# Nanobody mutations against an S26 family signal peptidase

The target is an S26 family signal peptidase from Actinomycetes: MIRIAVVDGSSMAPTLRDGDRVLVRRTRRVRRGDITLIAMPAGWILKRVTGLPGDAGVPPGTYHVLGDNADASIDSREFGCVPAAWVYGVVVRLMASSSKPVSG

The starting nanobody binder, numbered sequentially along its chain: QVQLVESGGGLVQAGGSLRLSCAASGSISSNNIMGWYRQAPGKQRELVAAIASDGSTKYADSVKGRFTISRDNAKNTVYLQMNSLKPGDTAVYYCNLNDIDDYGDGVYWGQGTQVTVSS

Computed backbone of the complex, before any changes:
Amino acid sequence: MIRIAVVDGSSMAPTLRDGDRVLVRRTRRVRRGDITLIAMPAGWILKRVTGLPGDAGVPPGTYHVLGDNADASIDSREFGCVPAAWVYGVVVRLMASSSKPVSG
Amino acid sequence: QVQLVESGGGLVQAGGSLRLSCAASGSISSNNIMGWYRQAPGKQRELVAAIASDGSTKYADSVKGRFTISRDNAKNTVYLQMNSLKPGDTAVYYCNLNDIDDYGDGVYWGQGTQVTVSS
Repeated sequence: MIRIAVVDGSSMAPTLRDGDRVLVRRTRRVRRGDITLIAMPAGWILKRVTGLPGDAGVPPGTYHVLGDNADASIDSREFGCVPAAWVYGVVVRLMASSSKPVSG
Repeated sequence: QVQLVESGGGLVQAGGSLRLSCAASGSISSNNIMGWYRQAPGKQRELVAAIASDGSTKYADSVKGRFTISRDNAKNTVYLQMNSLKPGDTAVYYCNLNDIDDYGDGVYWGQGTQVTVSS
């Protein structure tokens, strides 16, 4: 299953910028360096997986995640590792910015 | 639509305990995350604890070891047991729910309940 997500905020800058549209594949297969769409209680975030289960400091069944823009990112430095079950999927492509969600 | 009903807030002395409850009603998928955020005066709202339908949990470092989140999936109800309370835990506590299968528009919030920890 493929879903379009709209980037909100600057936590993944310069890789992904506010308003960018990305294609997300729903998957349980997550690799180091993937950008993932993660469900949190307050909503959805996009973060890069920097730690996998089995890495030092990464509990079983969890991922360590960071935003690419450290100054603008609340991520595992603040809330620790996220349960793998909260990861919806991985970003597979950045769409062209001319593809607007509301005015086409 | 989903409604969240919170209970259990109040005034307690430092070192004491409170138990918060939040019941969700309405159309909710079996795949959701429920949790608690808090906001103290002059501070940003922060995650306290969350628990998904599969039982996986997340805690803020500041509450780890003192707070325990749990849920009853049949009732879509989340509980927060708060032990060893400190004045720094004083805040409005908000229950919330993210219905994961609703792909982005399934986030709901309670009205908030005040927790005040006196010295």

All structures and binding changes here are computed predictions, and none has been confirmed by measurement.

## Ala50→Ser

What does a hydroxyl at position 50 of the binder's CDR2 do? It is predicted to impair binding. Ala50 rests against the target's Pro41 and Trp86, whereas the mutant cannot be placed reliably. These rings probably make a poor setting for a polar group.

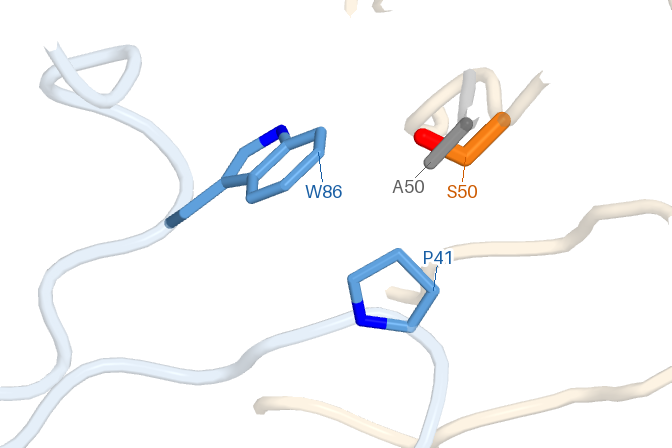
Ala50→Ser beside target Pro41 and Trp86, with the old side chain gray, the new one orange and target residues blue. Only one of the repeated predictions is pictured each time, with dashes for its possible hydrogen bonds; the discussion ignores those that don't recur across predictions.

## Ile33→Ala

What follows from trimming the binder's Ile33, in CDR1, to alanine? A large predicted loss. Isoleucine touches target Ala39, Met40, Pro41 and Trp86, and a methyl group probably covers too little of this nonpolar patch. The mutant's position on the target is uncertain.

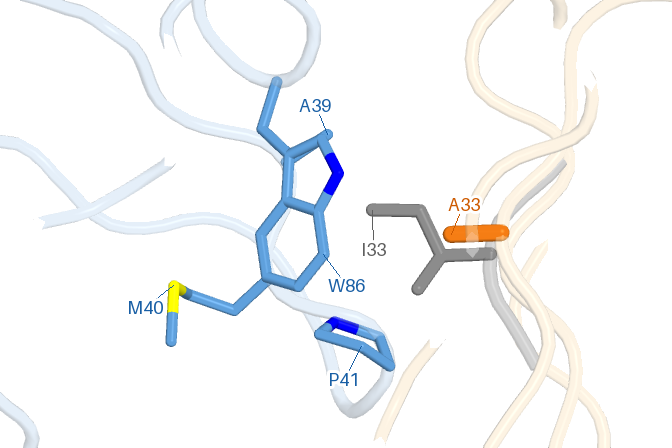
Ile33→Ala with target Ala39, Met40, Pro41 and Trp86.

## Tyr103→Lys

How does lysine fare in place of the binder's Tyr103, in CDR3? It is predicted to be harmless, though no better, so tyrosine stays. The ring lies against target Arg3, while lysine finds no lasting partner, suggesting that this contact contributes little.

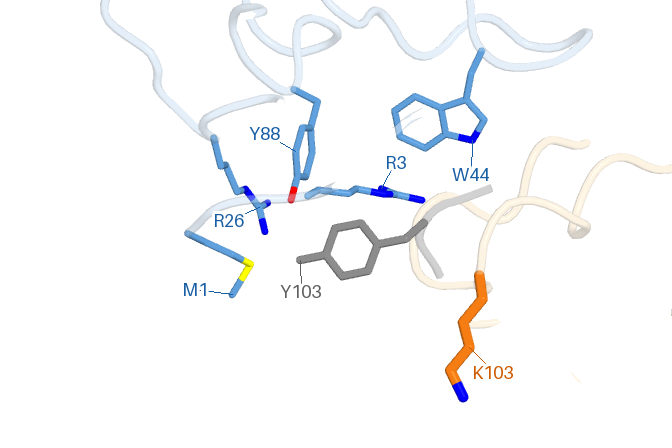
Tyr103→Lys with target Arg3, Arg26, Trp44 and Tyr88.

## Ala50→Leu

What happens with leucine at binder position 50? The mutation is predicted to be very harmful. No reliable complex emerges, so any explanation is tentative, but a branched chain may fit badly where alanine meets target Pro41 and Trp86.

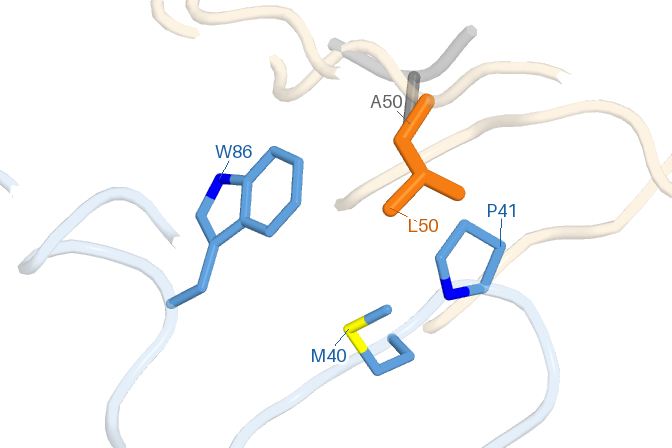
Ala50→Leu with target Met40, Pro41 and Trp86.

## Ile33→Val

How does the binder respond to one carbon fewer at position 33? Predicted binding is essentially unchanged, and isoleucine stays. Valine gives up target Ala39 and Met40, and binder Asn96 loses its hydrogen bond to the Pro41 backbone. Keeping branched, nonpolar contact with target Pro41 and Trp86 appears to suffice.

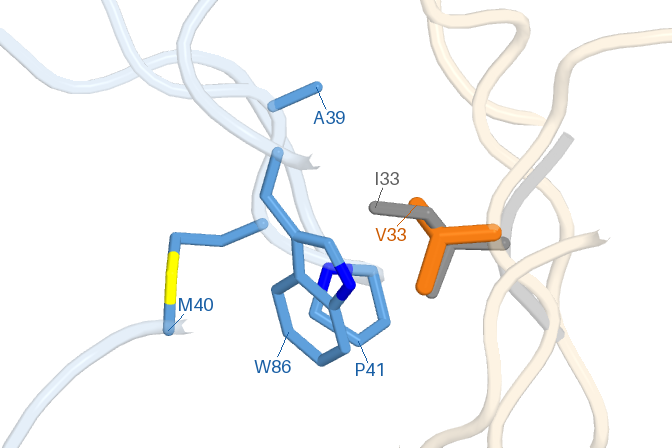
Ile33→Val with target Ala39, Met40, Pro41 and Trp86.

## Asn98→Phe

What does an aromatic ring do at position 98 of the binder's CDR3? It brings a predicted loss. Asparagine hydrogen-bonds to the backbone of target Met40 and Gly43, which phenylalanine's side chain cannot do. The ring touches target Ala39, Pro41, Gly43 and Trp44, and binder Lys58 reaches target Val82, but this apparently fails to compensate.

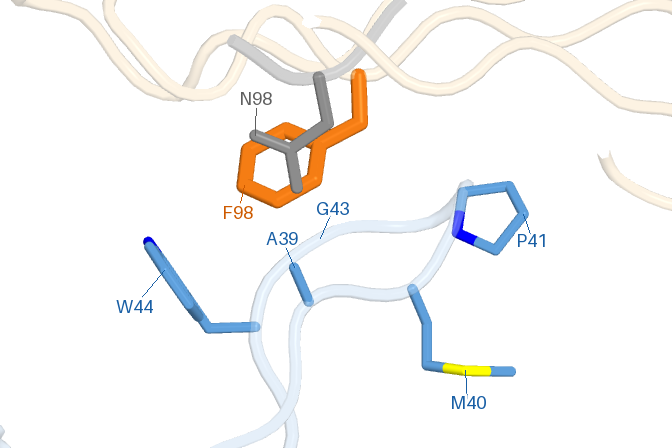
Asn98→Phe with target Ala39, Met40, Pro41, Gly43 and Trp44.

## Ala50→Val

How does valine fare at binder position 50? It is predicted to impair binding severely. As with leucine, the placement is unreliable. Branching close to the backbone may disturb the snug fit that alanine makes with target Pro41 and Trp86.

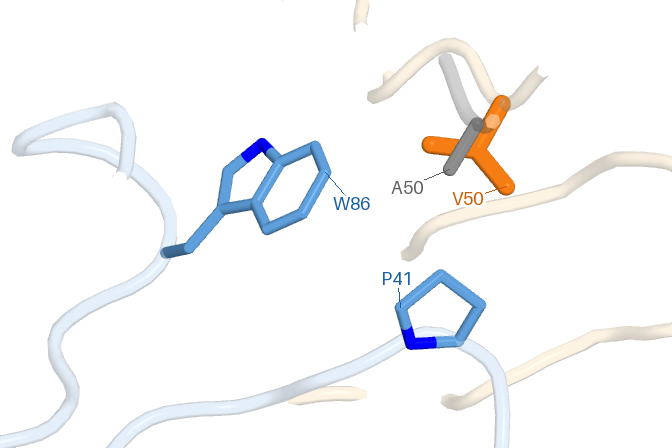
Ala50→Val with target Pro41 and Trp86.

## Asp99→Asn

What comes of removing the charge at position 99 of the binder's CDR3? The result is a predicted gain, and this mutant becomes the running best. Aspartate has no consistent partner, and asparagine only grazes target Trp44. Binder Lys58 picks up target Pro83, while binder Ala50 and Asn98 lose contact with Trp86 and Pro41, respectively.

These contacts do not explain the gain. An effect on loop shape is possible, since binder Tyr103 now lies against target Ala5, Leu37 and Trp44.

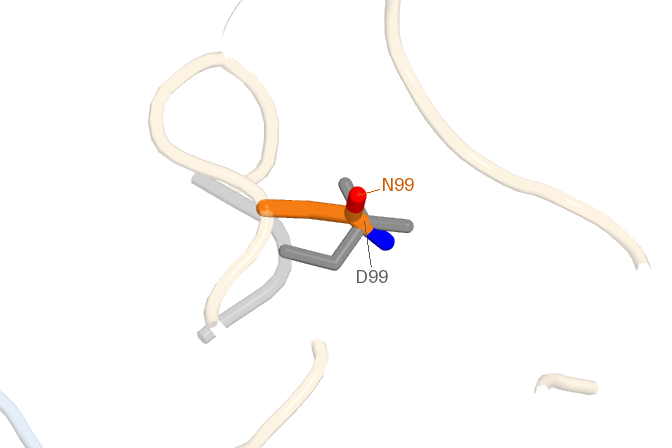
Asp99→Asn, with no target residue near enough to be drawn.

## Ile33→Thr

What does threonine do at binder position 33? Relative to the running best, it is predicted to be harmful. Like valine, it keeps target Pro41 and Trp86 but loses Ala39 and Met40. The two are similar in shape, so the hydroxyl is a likely culprit. Binder Ala50 regains target Trp86, but binder Asn98 loses its bond to target Gly43.

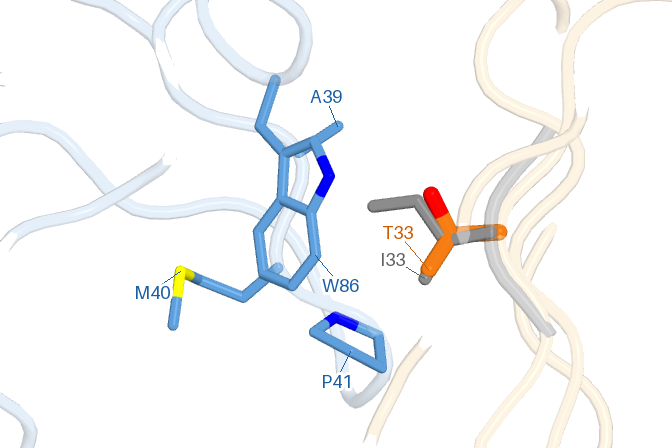
Ile33→Thr with target Ala39, Met40, Pro41 and Trp86.

## Ile33→Asn

And an amide at the same binder position? This mutant shows a predicted loss. Asparagine hydrogen-bonds to the target's Ala39 backbone and touches Trp86, but leaves Met40 and Pro41. Binder Ala50 and Asn98 recover their contacts with Trp86 and Pro41, while the Asn98 bond to target Gly43 disappears. A new hydrogen bond seems a poor exchange for nonpolar coverage here.

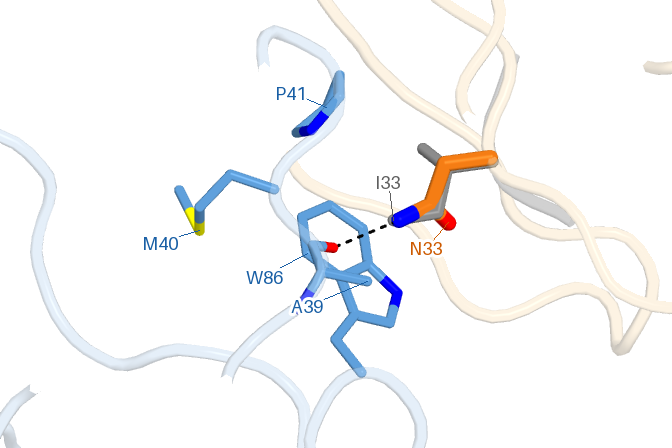
Ile33→Asn with target Ala39, Met40, Pro41 and Trp86.

## Tyr103→Val

What is the effect of replacing the binder's Tyr103 with valine? It is predicted to impair binding. Valine keeps target Leu37 and Trp44 and trades Ala5 for Tyr88. Binder Ala50 regains target Trp86, but binder Asn98 loses its bond to target Gly43. A broad ring probably covers these strand residues better.

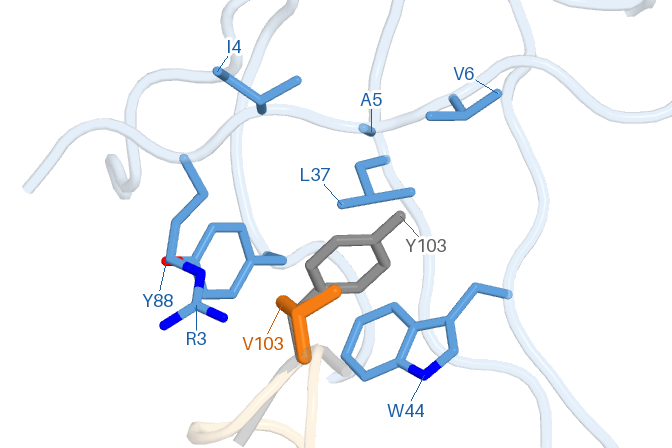
Tyr103→Val with target Ala5, Leu37, Trp44 and Tyr88.

## Ala50→Tyr

How does tyrosine fare at binder position 50? A loss is predicted. The ring reaches target Trp86 as well as Pro41, but its neighbors suffer. Binder Ser56 loses contact with target Pro83 and its hydrogen bond to Trp86, and binder Lys58 loses its bond to the target's Cys81 backbone.

Tyrosine is predicted to do less damage than valine or leucine, though on a different background, so size alone is no explanation. Alanine may simply suit the surrounding CDR2 contacts best.

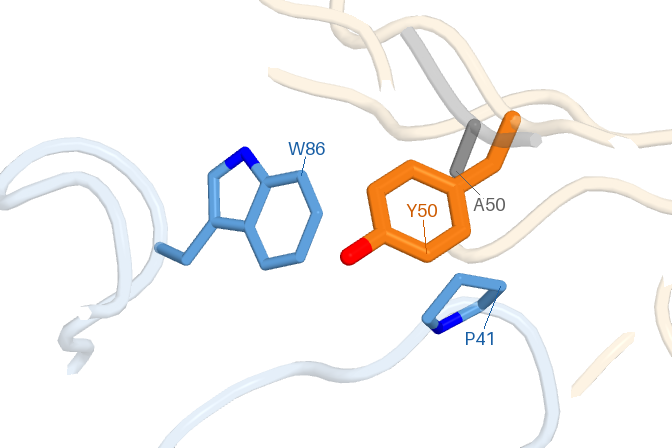
Ala50→Tyr with target Pro41 and Trp86.

## Ile100→Thr

What does threonine do at position 100 of the binder's CDR3? It is predicted to improve binding and joins Asn99 in the running best. Isoleucine touches only target Ala39 at this stage, whereas threonine also meets Trp44.

Binder Asp101 exchanges its salt bridge with target Arg26 for a hydrogen bond from its own backbone. Binder Asp102 forms a salt bridge with target Arg3, and binder Asn98 regains target Pro41. The smaller side chain may let the loop settle more favorably.

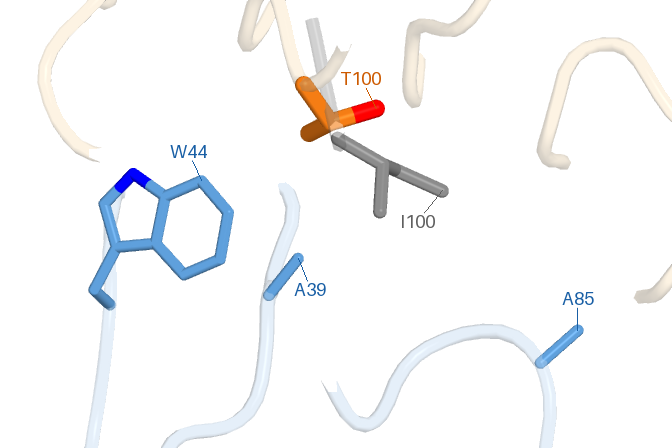
Ile100→Thr with target Ala39, Trp44 and Ala85.

## Tyr103→Arg

What happens when the binder's Tyr103 becomes arginine? The mutation is predicted to be harmful. Arginine holds none of tyrosine's contacts with target Ala5, Leu37 and Trp44. The links from binder Asn98, Asp101 and Asp102 to target Gly43, Arg26 and Arg3, respectively, also vanish. The ring may now anchor the loop, a role it apparently lacked when lysine was tolerated.

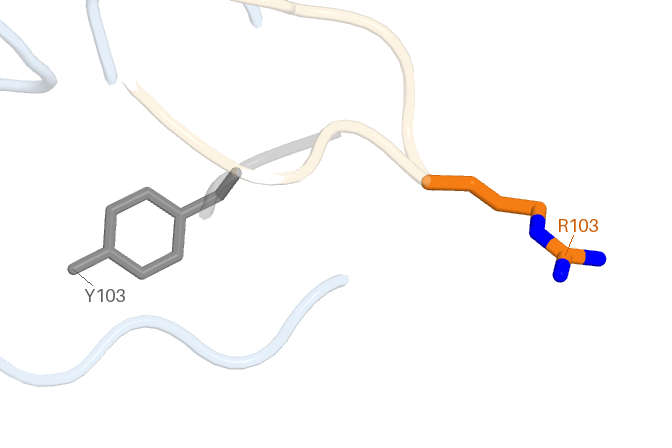
Tyr103→Arg, with the old binder laid onto the new pose and no target residue near enough to be drawn.

## Tyr103→Asn

How does uncharged asparagine fare at that binder position? It gives a predicted loss. Like arginine, it makes no persistent contact, and the same links to target Gly43, Arg26 and Arg3 break. This points to the missing ring, more than to positive charge, as the likely cause.

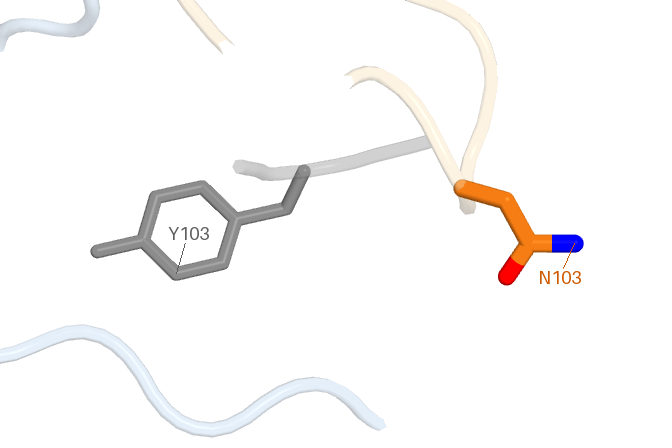
Tyr103→Asn, with the old binder laid onto the new pose and no target residue near enough to be drawn.

## Asn98→Tyr

What does tyrosine do in place of the binder's Asn98? The predicted loss is large, and the model settles on no dependable arrangement. Although tyrosine can hydrogen-bond, its hydroxyl probably sits too far out to replace asparagine's bonds to the backbone of target Met40 and Gly43.

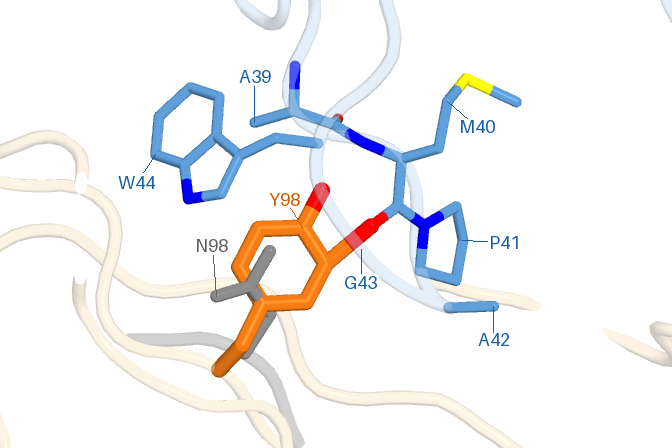
Asn98→Tyr with target Met40, Pro41, Gly43 and Trp44.

## Lys58→Leu

What follows when Lys58, in the binder's CDR2, becomes leucine? A large predicted gain makes this mutant the running best, with Asn99 and Thr100 retained. Lysine hydrogen-bonds to the backbone of target Phe79 and Cys81 and touches Phe79 and Trp86. Leucine forfeits those bonds but nestles among Met40, Phe79, Val82 and Trp86, a hydrophobic cluster that probably suits it better than a charged chain.

The binder's framework also engages: Leu47 meets target Phe79, and Asp61 rests against target Glu78, with a hydrogen bond between their backbones.

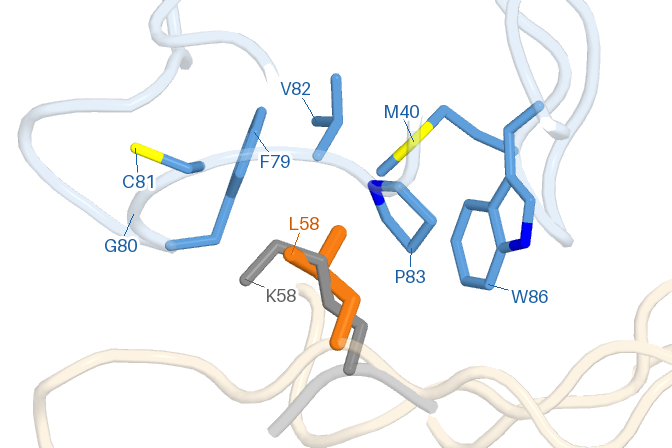
Lys58→Leu with target Met40, Phe79, Val82 and Trp86.

## Leu58→Pro

How does proline fare at binder position 58? It is predicted to impair binding sharply. Of leucine's partners, only target Trp86 remains, and binder Asp61 no longer rests against target Glu78. Proline probably reaches too little of the cluster and may distort the binder's backbone.

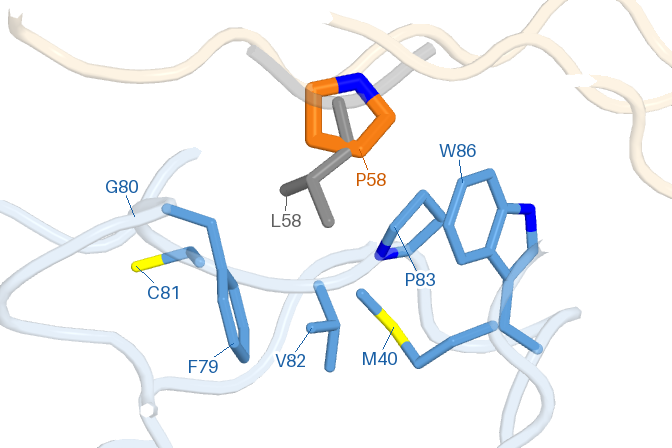
Leu58→Pro with target Met40, Phe79, Val82 and Trp86.

## Lys58→Leu/Asp99→Asn/Ile100→Thr

The overall best design carries these three mutations. It shows a large predicted gain over the start, and its interface is modelled with confidence.

Its sequence is: QVQLVESGGGLVQAGGSLRLSCAASGSISSNNIMGWYRQAPGKQRELVAAIASDGSTLYADSVKGRFTISRDNAKNTVYLQMNSLKPGDTAVYYCNLNNTDDYGDGVYWGQGTQVTVSS

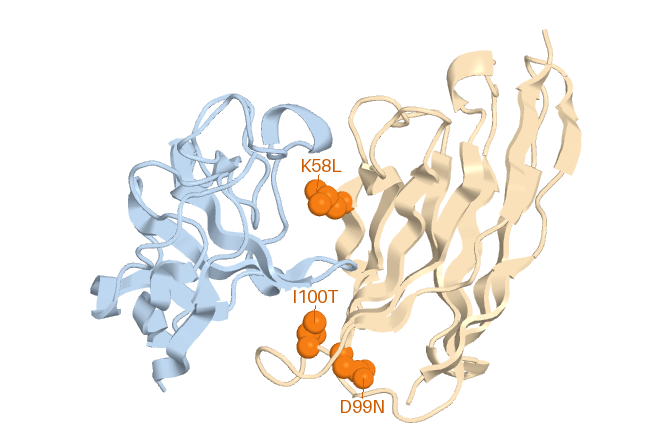
The final complex, with the target pale blue, the binder pale orange and the side chains from Lys58→Leu/Asp99→Asn/Ile100→Thr as orange spheres.

## What this target wants from a binder

The predictions favor nonpolar coverage around the target's Pro41 and Trp86. That means leucine at binder position 58, reaching Met40, Phe79 and Val82, isoleucine or valine at 33, and alanine at 50. Binder Tyr37, Ser56 and Asn96 add hydrogen bonds to target Ala42, Trp86 and Pro41, respectively, though their importance is untested.

In CDR3, they favor asparagine at 98 to bond with the target's Met40 and Gly43 backbone, neutral asparagine at 99 and threonine at 100. With the loop in that form, tyrosine at 103 covers target Ala5, Leu37 and Trp44, while Asp102 pairs with target Arg3.

They disfavor alanine or polar residues at binder position 33, every replacement tried at 50, proline at 58, aromatic rings at 98, and removal of the ring at 103 once it lies against the target's Leu37 and Trp44.